# Reading an antibody interface one edit at a time

How does a binder hold a surface that is greasy in one place and negatively charged in the next? That is the chemical problem here. The target is a DUF4288 domain-containing protein from Flavobacterium, and the site combines aromatic and aliphatic side chains with several glutamates. Oily binder residues can cover the first kind of surface but leave the second unanswered; positive charges do the reverse. Between them run loops whose backbone also offers hydrogen-bonding groups.

The binder is an antibody Fv, a heavy-chain and a light-chain variable domain. Every structure and every verdict on binding below is computed; none is measured in an experiment.

Target sequence: MEYTIVNRQINISDKKYWILSGELNNYTIKQLNQTISDMEDVFNGKYPSSSFYGEVVFCVEYDKSKAKIEYYSEYVSEEPTLDIYNMLKDFRDKLIKYESEQNI

Starting antibody, heavy-chain then light-chain: VH: QVQLVQSGAEVKKPGSSVKVSCKASGGNFLISVISWVRQAPGQGLEWMGGILPFLALTNYAQKFQGRVTITADESTSTAYMELSSLRSEDTAVYYCARLRRYPPHSFLFAVWGQGTMVTVSS VL: QSVLTQPPSVSGAPGQRVTISCTGGNSNILARNYVHWYQQLPGAAPKLLIYGNSKRASGVPDRFSGSQSGTSASLAITGLQADDEADYYCQSYEKSLRTFFFGGGTQLTVL

Backbone model:
Amino acid sequence: MEYTIVNRQINISDKKYWILSGELNNYTIKQLNQTISDMEDVFNGKYPSSSFYGEVVFCVEYDKSKAKIEYYSEYVSEEPTLDIYNMLKDFRDKLIKYESEQNI
Amino acid sequence: QVQLVQSGAEVKKPGSSVKVSCKASGGNFLISVISWVRQAPGQGLEWMGGILPFLALTNYAQKFQGRVTITADESTSTAYMELSSLRSEDTAVYYCARLRRYPPHSFLFAVWGQGTMVTVSS
Amino acid sequence: QSVLTQPPSVSGAPGQRVTISCTGGNSNILARNYVHWYQQLPGAAPKLLIYGNSKRASGVPDRFSGSQSGTSASLAITGLQADDEADYYCQSYEKSLRTFFFGGGTQLTVL
């Protein structure tokens, strides 16, 4: 999964994920932190699986290895959970850096 | 906010087709799911299907599979429902409605159009 | 046949309390899934009333409430008013079937 983060916006190159990236751009740092923490709980075995979802369309259901992306309960694709996790951390970290640089 | 405005009433003969339009204003049409629900006179609500315009992703109720076609025109923010091989039993008010998620996996009909009366008579 | 079963009609006097049931029967759909409720006034489109079993839609007064227990859901209306005369529908969604289910509807009469 190829993506870019520019000016507080994440864009996923593959067209099928443009809704996912578009709704992720509405996430706050607090929401990203909560989602990342939930994923860490699954990696650590606290829960066997979990999900995160957009306000309208997307849902990502995942276990420690695979993340299933759905729109309107229709299967879209599947990605390694670690790739989704690393993308969300990268996005969160860049948003934090951007906000710290604007507060000067 | 979001509004759904439907095309006017129609009178059709058995065996013909009807195409009802649903124009959306407000919100983001591409990521909205527009659904169709009908109500025969004196009867309950019956879900027919829906569309996610961005991927042209459709979901049809089993009862209508093969007779209903739901489409969307992104340039006009309009969804369409076409029902073919009409029978007198298809006489109903046809509503469009916009879905909303109830996390994690439920959906509900948050905004409704005004309804379109379709009368099928010989 | 509706997967969700509602009584065809209920009635009450002004100021009274009425309840409208919605049951999933053998399907257990309401044991696994949320229920949402709609009000349909005479001649009007349905309007979202209650969602997620018990949450009120915007502008819905406190005298409308919803609950869920086991395989059953209930809509309660207290302080019954003449303007509450309407049809009421429960609705659920089953993800494994990708299907919406409406109850058969309940006609409320205020006497």

Residues are numbered sequentially along each chain. In the starting model, heavy-chain I31, L52 and F54 cover target I19, with F54 also touching target K15 and W18. Heavy-chain V33, L99 and F107 gather around target Y72. Heavy-chain R101 lies against target Y53 and V56, and its side chain hydrogen-bonds to the backbone of target V57 and F58. Light-chain K95 pairs with target E61 and E70, and light-chain R98 with target E74.

Each variant is compared with the parent sequence, meaning the best design so far. An edit joins the parent only if the variant is predicted to bind better.

## 1. Heavy-chain P103G

The edit P103G, in CDR-H3, is predicted to be helpful, and it enters the parent sequence. P103 rests on target Y53, and G103 gives up nearly all of that contact. Meanwhile neighboring heavy-chain R101 gains contact with target F58 and C59. Light-chain Y93 loses its hydrogen bond to target S73, and light-chain F100 its contact with target Y72. A likely reason for the gain is that small glycine leaves R101 more room to settle.

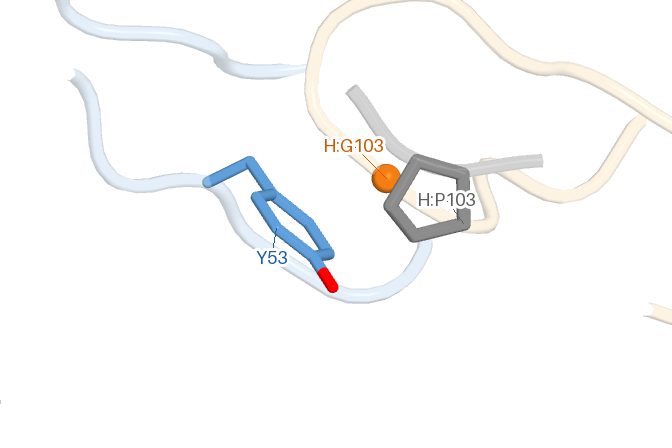
Close-up of heavy-chain P103G beside target Y53, with the old side chain in gray, the new one in orange and the target residue in blue. These views use one predicted model apiece and draw its polar contacts as dashes; the text follows the consensus of the predictions, so the two can differ.

## 2. Light-chain I29L and K95R

This variant pairs I29L in CDR-L1 with K95R in CDR-L3. Together they are predicted to be harmless, neither better nor worse, so the parent sequence stands. Residue 29 has no steady target contact in either form. At 95, arginine keeps the salt bridges to target E61 and E70 that lysine makes, though it also sits near the like charge of target K68. Preserving the positive charge probably explains why so little changes.

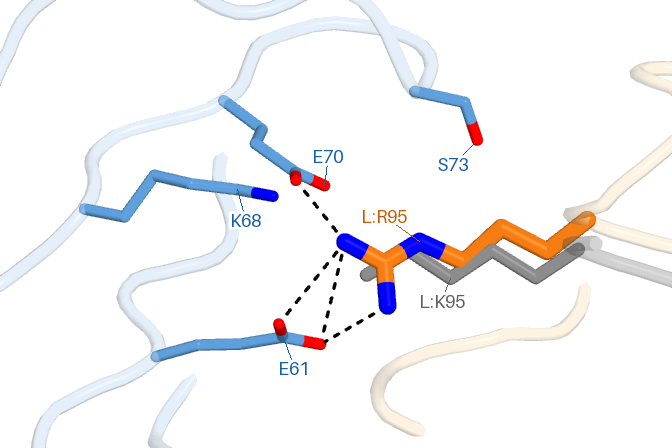
Close-up of light-chain K95R with target E61, K68, E70 and S73.

## 3. Heavy-chain S35W

S35W, in CDR-H1, is predicted to be tolerated, with no real change in binding; the parent sequence is kept. S35 only grazes target Y72, whereas W35 lies firmly against it. Yet heavy-chain V33 and N59 both lose their contacts with that same tyrosine, while V33 picks up target V56. The large tryptophan may simply replace its neighbors' contacts instead of adding to them.

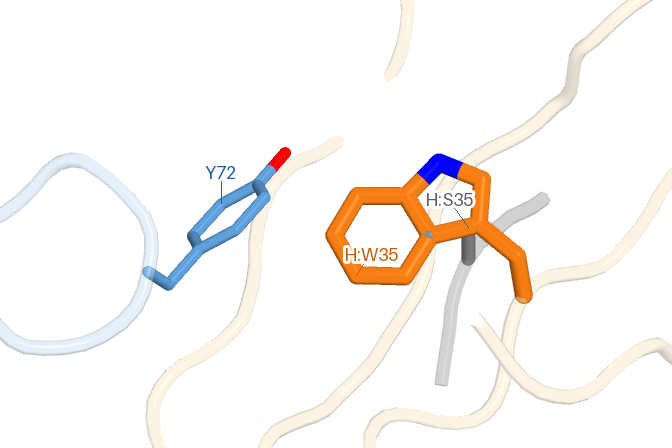
Close-up of heavy-chain S35W with target Y72.

## 4. Heavy-chain L30G and F54Y

Here L30G in CDR-H1 is combined with F54Y in CDR-H2. The pair is predicted to be harmless and leaves the parent sequence unchanged. L30 has no steady partner on the target in this parent, and neither does G30. F54 covers target K15, W18 and I19, while Y54 keeps only slight contact with K15 and W18. Light-chain Y93 regains its hydrogen bond to target S73, which may offset part of that loss.

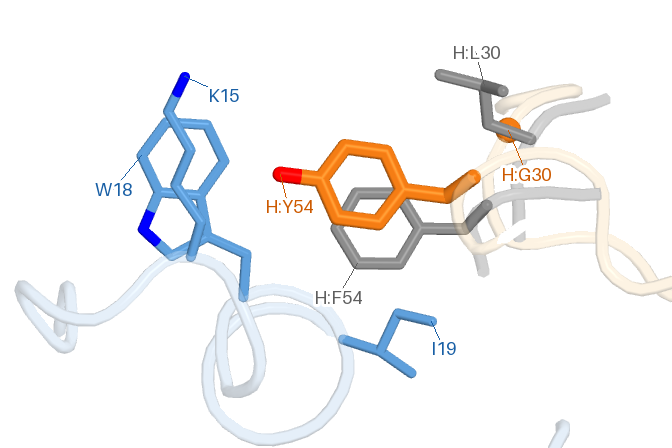
Close-up of heavy-chain F54Y and L30G with target K15, W18 and I19.

## 5. Heavy-chain R100Q

The next edit, R100Q in CDR-H3, is predicted to be tolerated: binding is about level with the parent sequence, which is retained. R100 lies only loosely near target E55 and V56, and Q100 stays loosely near E55. The edit removes a positive charge, but the model shows no salt bridge here to lose, which plausibly accounts for the small effect.

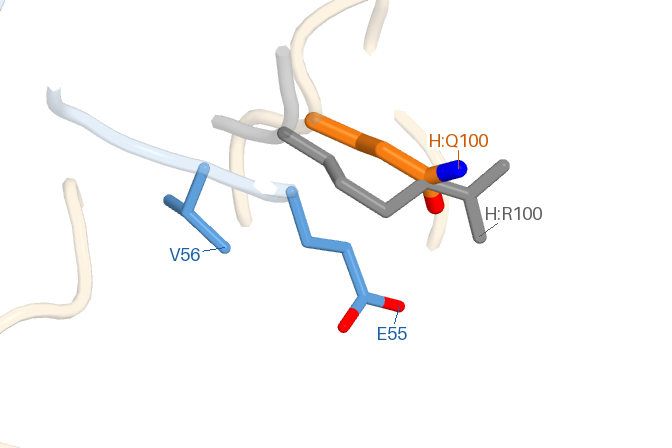
Close-up of heavy-chain R100Q with target E55 and V56.

## 6. Heavy-chain P104R

P104R, also in CDR-H3, is predicted to be harmful, so it is not carried forward. On paper the new residue does more: P104 touches target Y53, while R104 touches both Y53 and S51 and hydrogen-bonds to S51. But heavy-chain R101 loses its contacts with target F58 and C59. The long, charged side chain may disturb R101, at a cost its own new contacts do not repay.

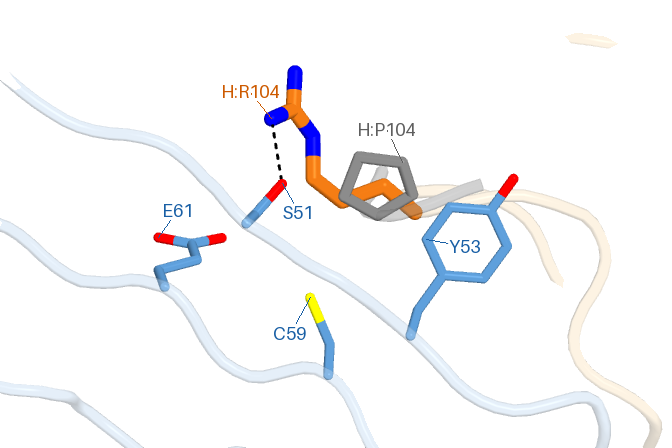
Close-up of heavy-chain P104R with target S51, Y53, C59 and E61.

## 7. Heavy-chain L55M

In CDR-H2, L55M is predicted to be harmless, and the parent sequence remains as it was. Both L55 and M55 rest on target Y71, although heavy-chain F54 loses its contact with target W18. Leucine and methionine are both nonpolar and similar in size, so an even exchange is unsurprising.

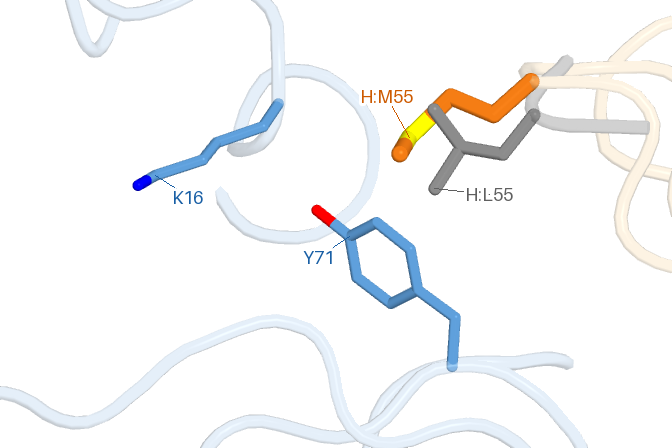
Close-up of heavy-chain L55M with target K16 and Y71.

## 8. Heavy-chain V33L

V33L, in CDR-H1, is predicted to be advantageous and becomes part of the parent sequence. V33 contacts target Y72 alone; L33 contacts Y72, V56 and V57. The slightly larger nonpolar side chain probably fills this greasy patch better. Around it, heavy-chain P104 gains contact with target S51, heavy-chain H105 hydrogen-bonds to target E61, and light-chain Y93 does so to target S73.

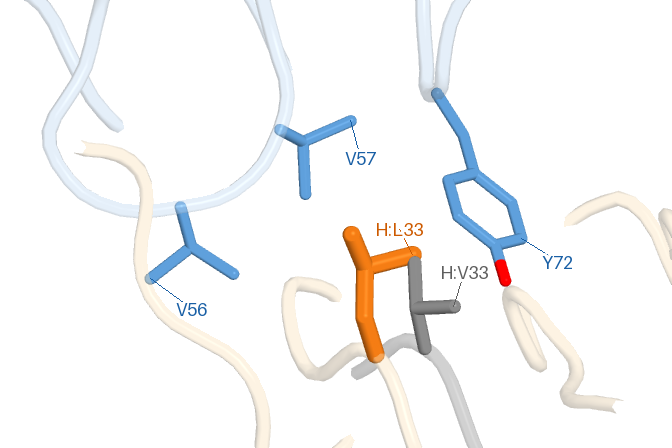
Close-up of heavy-chain V33L with target V56, V57 and Y72.

## 9. Heavy-chain L57P and R100Q

This variant joins L57P in CDR-H2 to R100Q in CDR-H3, and the combination is predicted to be severely damaging. The parent sequence stays. P57 still touches target E74, as L57 does, but Q100 loses R100's contact with target E55. Heavy-chain R101 also loses a backbone-to-backbone hydrogen bond with E55 and its contact with target C59, and L33 loses target V56. Since R100Q alone is tolerated in an earlier parent, suspicion leans toward the proline, though L57P is never tested by itself.

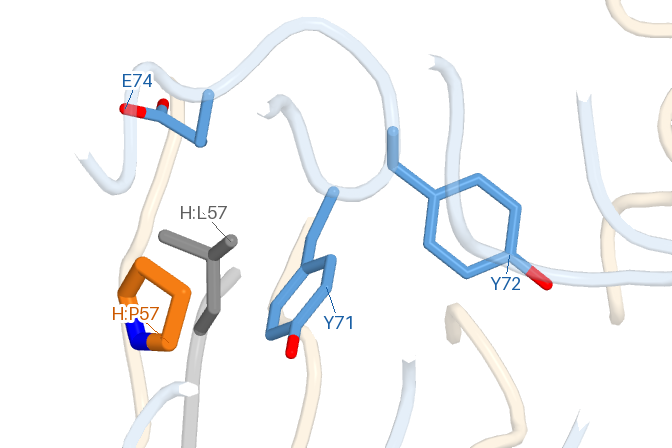
Close-up of heavy-chain L57P with target Y71, Y72 and E74.

## 10. Heavy-chain S32M

S32M, in CDR-H1, is predicted to be harmful, and the parent sequence is kept. S32 just grazes target V56, and M32 has no steady contact with the target at all. So small a difference does not really explain the result; the contacts leave the cause open.

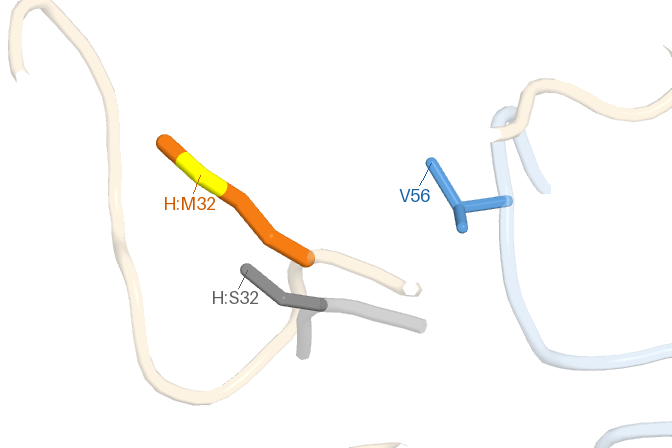
Close-up of heavy-chain S32M with target V56.

## 11. Heavy-chain L55F and F107P

With L55F in CDR-H2 and F107P in CDR-H3, the variant is predicted to be badly damaging, and neither edit is carried forward. F55 gains ground, touching target K16, I19 and Y71 where L55 only brushes Y71. P107, however, drops F107's contact with target Y72. Heavy-chain N59 also leaves Y72, R101 leaves target C59, and the backbone hydrogen bond from G103 to target Y53 disappears. Losing an aromatic ring at 107 may matter, but this pair cannot separate the two edits.

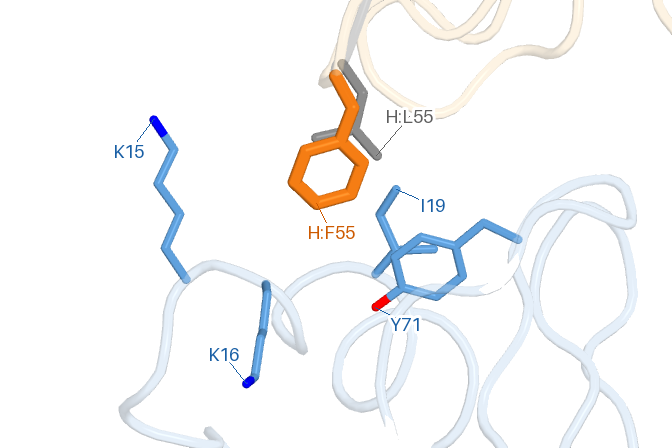
Close-up of heavy-chain L55F with target K15, K16, I19 and Y71.

## 12. Heavy-chain G103Q

G103Q returns to CDR-H3 and is predicted to be tolerated, with binding much the same and the parent sequence unchanged. G103 hydrogen-bonds to target Y53 through its backbone; Q103 does so through its side chain. Heavy-chain N59 gains a hydrogen bond to target Y72, while R100 and R101 lose contact with target E55 and C59 respectively. A polar side chain that can replace the lost hydrogen bond may be what keeps the balance.

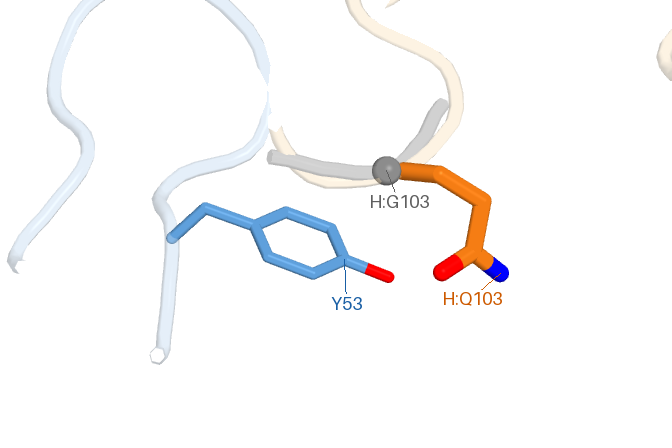
Close-up of heavy-chain G103Q with target Y53.

## 13. Heavy-chain F107L

The single edit F107L, in CDR-H3, is predicted to be strongly harmful, so the parent sequence keeps its phenylalanine. L107 still touches target Y72, as F107 does. Nearby, though, heavy-chain N59 loses Y72, R100 loses target E55, and R101 loses its hydrogen bond to the backbone of target F58. Leucine is nonpolar but not aromatic, which suggests that the ring itself matters against this tyrosine.

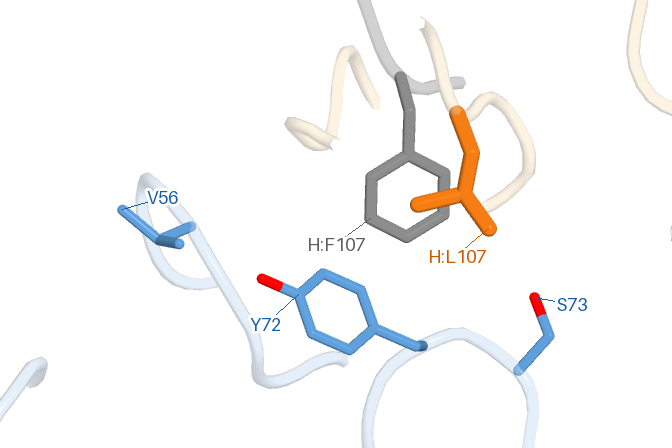
Close-up of heavy-chain F107L with target V56, Y72 and S73.

## 14. Heavy-chain I31L and F54Y

I31L in CDR-H1 and F54Y in CDR-H2 are together predicted to be advantageous, and both enter the parent sequence. I31 touches only target I19, while L31 also reaches G22 and E23. Y54 keeps F54's contacts with target W18 and I19, and its side chain adds a hydrogen bond to the backbone of K15. Tyrosine's hydroxyl, absent from phenylalanine, makes that bond possible. Light-chain R98 gains a hydrogen bond to the backbone of target Y72. The credit belongs to the pair, as neither edit is tested alone.

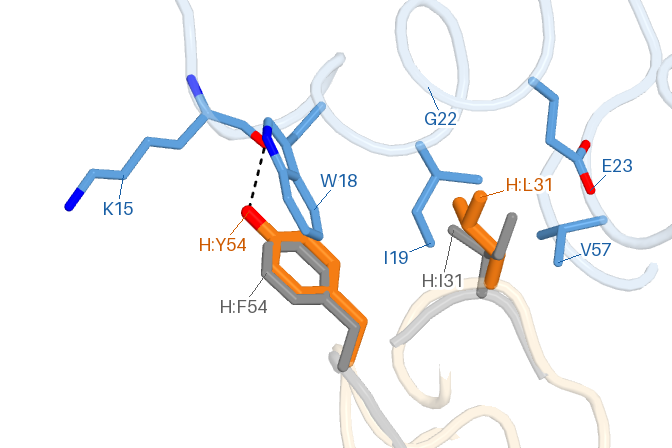
Close-up of heavy-chain I31L and F54Y with target K15, W18, I19, G22, E23 and V57.

## 15. Heavy-chain G103I and light-chain R98K

This variant places G103I in CDR-H3 and R98K in CDR-L3. The two are predicted to be highly damaging, and the parent sequence stays. I103 loses the backbone hydrogen bond to target Y53. K98 keeps the salt bridge to target E74 but not R98's hydrogen bond to the backbone of Y72 or its contact with S73. Matching the charge is evidently not enough to rescue the pair, though which edit does more harm remains unknown.

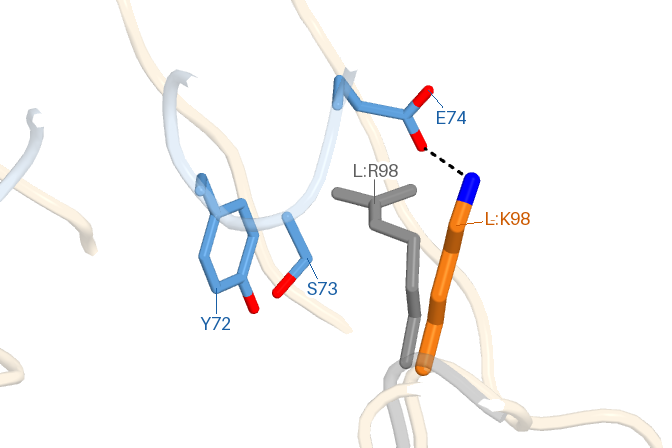
Close-up of light-chain R98K with target Y72, S73 and E74.

## 16. Heavy-chain R101I

R101I, in the middle of CDR-H3, is predicted to be profoundly harmful and is left out of the parent sequence. I101 still touches target Y53 and V56 and keeps the backbone-to-backbone hydrogen bond with E55. What goes is the set of side-chain hydrogen bonds from R101 to the backbone of target V56, V57 and F58, along with contact to C59. Isoleucine's side chain cannot form hydrogen bonds, which probably accounts for much of the damage.

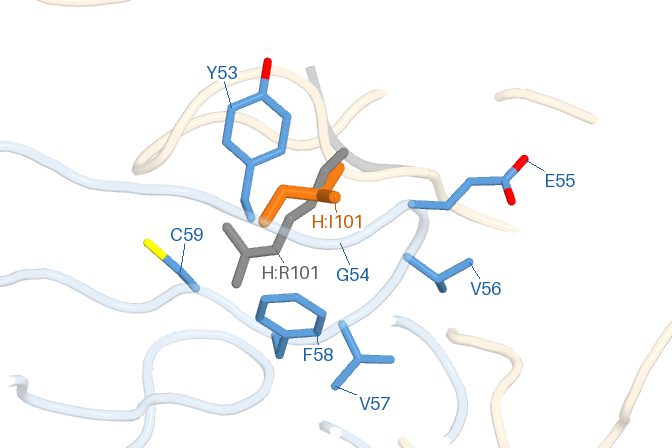
Close-up of heavy-chain R101I with target Y53, G54, E55, V56, V57, F58 and C59.

## 17. Heavy-chain L30V

L30V, in CDR-H1, is predicted to be damaging, so L30 remains in the parent sequence. In this parent L30 rests on target W18, and V30 makes no steady contact. Heavy-chain L52 also loses target Y71. Valine is shorter than leucine, and likely falls short of the tryptophan.

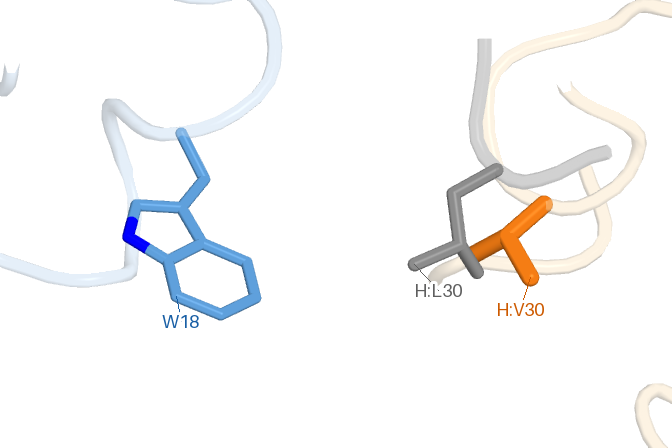
Close-up of heavy-chain L30V with target W18.

## The design that emerges

The overall best is the parent sequence after variant 14. It carries heavy-chain P103G, V33L, I31L and F54Y, with the light-chain unchanged. It is predicted to bind far better than the starting antibody, and the model is confident in its interface.

Final antibody, heavy-chain then light-chain: VH: QVQLVQSGAEVKKPGSSVKVSCKASGGNFLLSLISWVRQAPGQGLEWMGGILPYLALTNYAQKFQGRVTITADESTSTAYMELSSLRSEDTAVYYCARLRRYGPHSFLFAVWGQGTMVTVSS VL: QSVLTQPPSVSGAPGQRVTISCTGGNSNILARNYVHWYQQLPGAAPKLLIYGNSKRASGVPDRFSGSQSGTSASLAITGLQADDEADYYCQSYEKSLRTFFFGGGTQLTVL

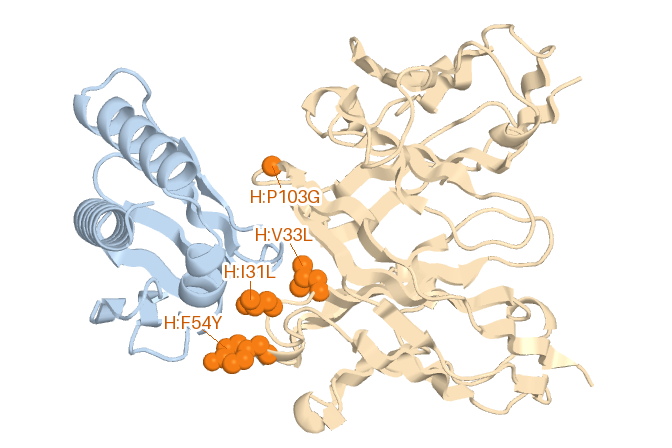
The whole final complex, with the target in pale blue, the binder in pale orange and the side chains that differ from the start shown as orange spheres.

## What this target wants from a binder

The predictions favor a nonpolar heavy-chain surface over target W18, I19, V56 and V57. Leucine suits position 33, and leucine at 31 with tyrosine at 54 works well as a pair. Leucine at 30 is worth keeping once it reaches W18; in an earlier parent, where it has no such contact, glycine there is tolerated alongside F54Y. Position 55 accepts leucine or methionine.

Against target Y72, heavy-chain 107 should be aromatic, since leucine is costly even while still touching the tyrosine. Heavy-chain 101 needs a side chain that can hydrogen-bond to the target's backbone, as arginine does. Beside it, 103 favors glycine over proline and tolerates glutamine, while proline is preferable to arginine at 104.

The target's glutamates call for positive charge from the light-chain. Lysine or arginine serves at 95, and arginine at 98 is the safer choice, although lysine is tested there only alongside G103I. Proline at heavy-chain 57 also looks risky, with the same kind of doubt, and methionine at 32 is best avoided even though the contacts do not say why. The broader lesson is that a new contact helps only if its neighbors keep theirs.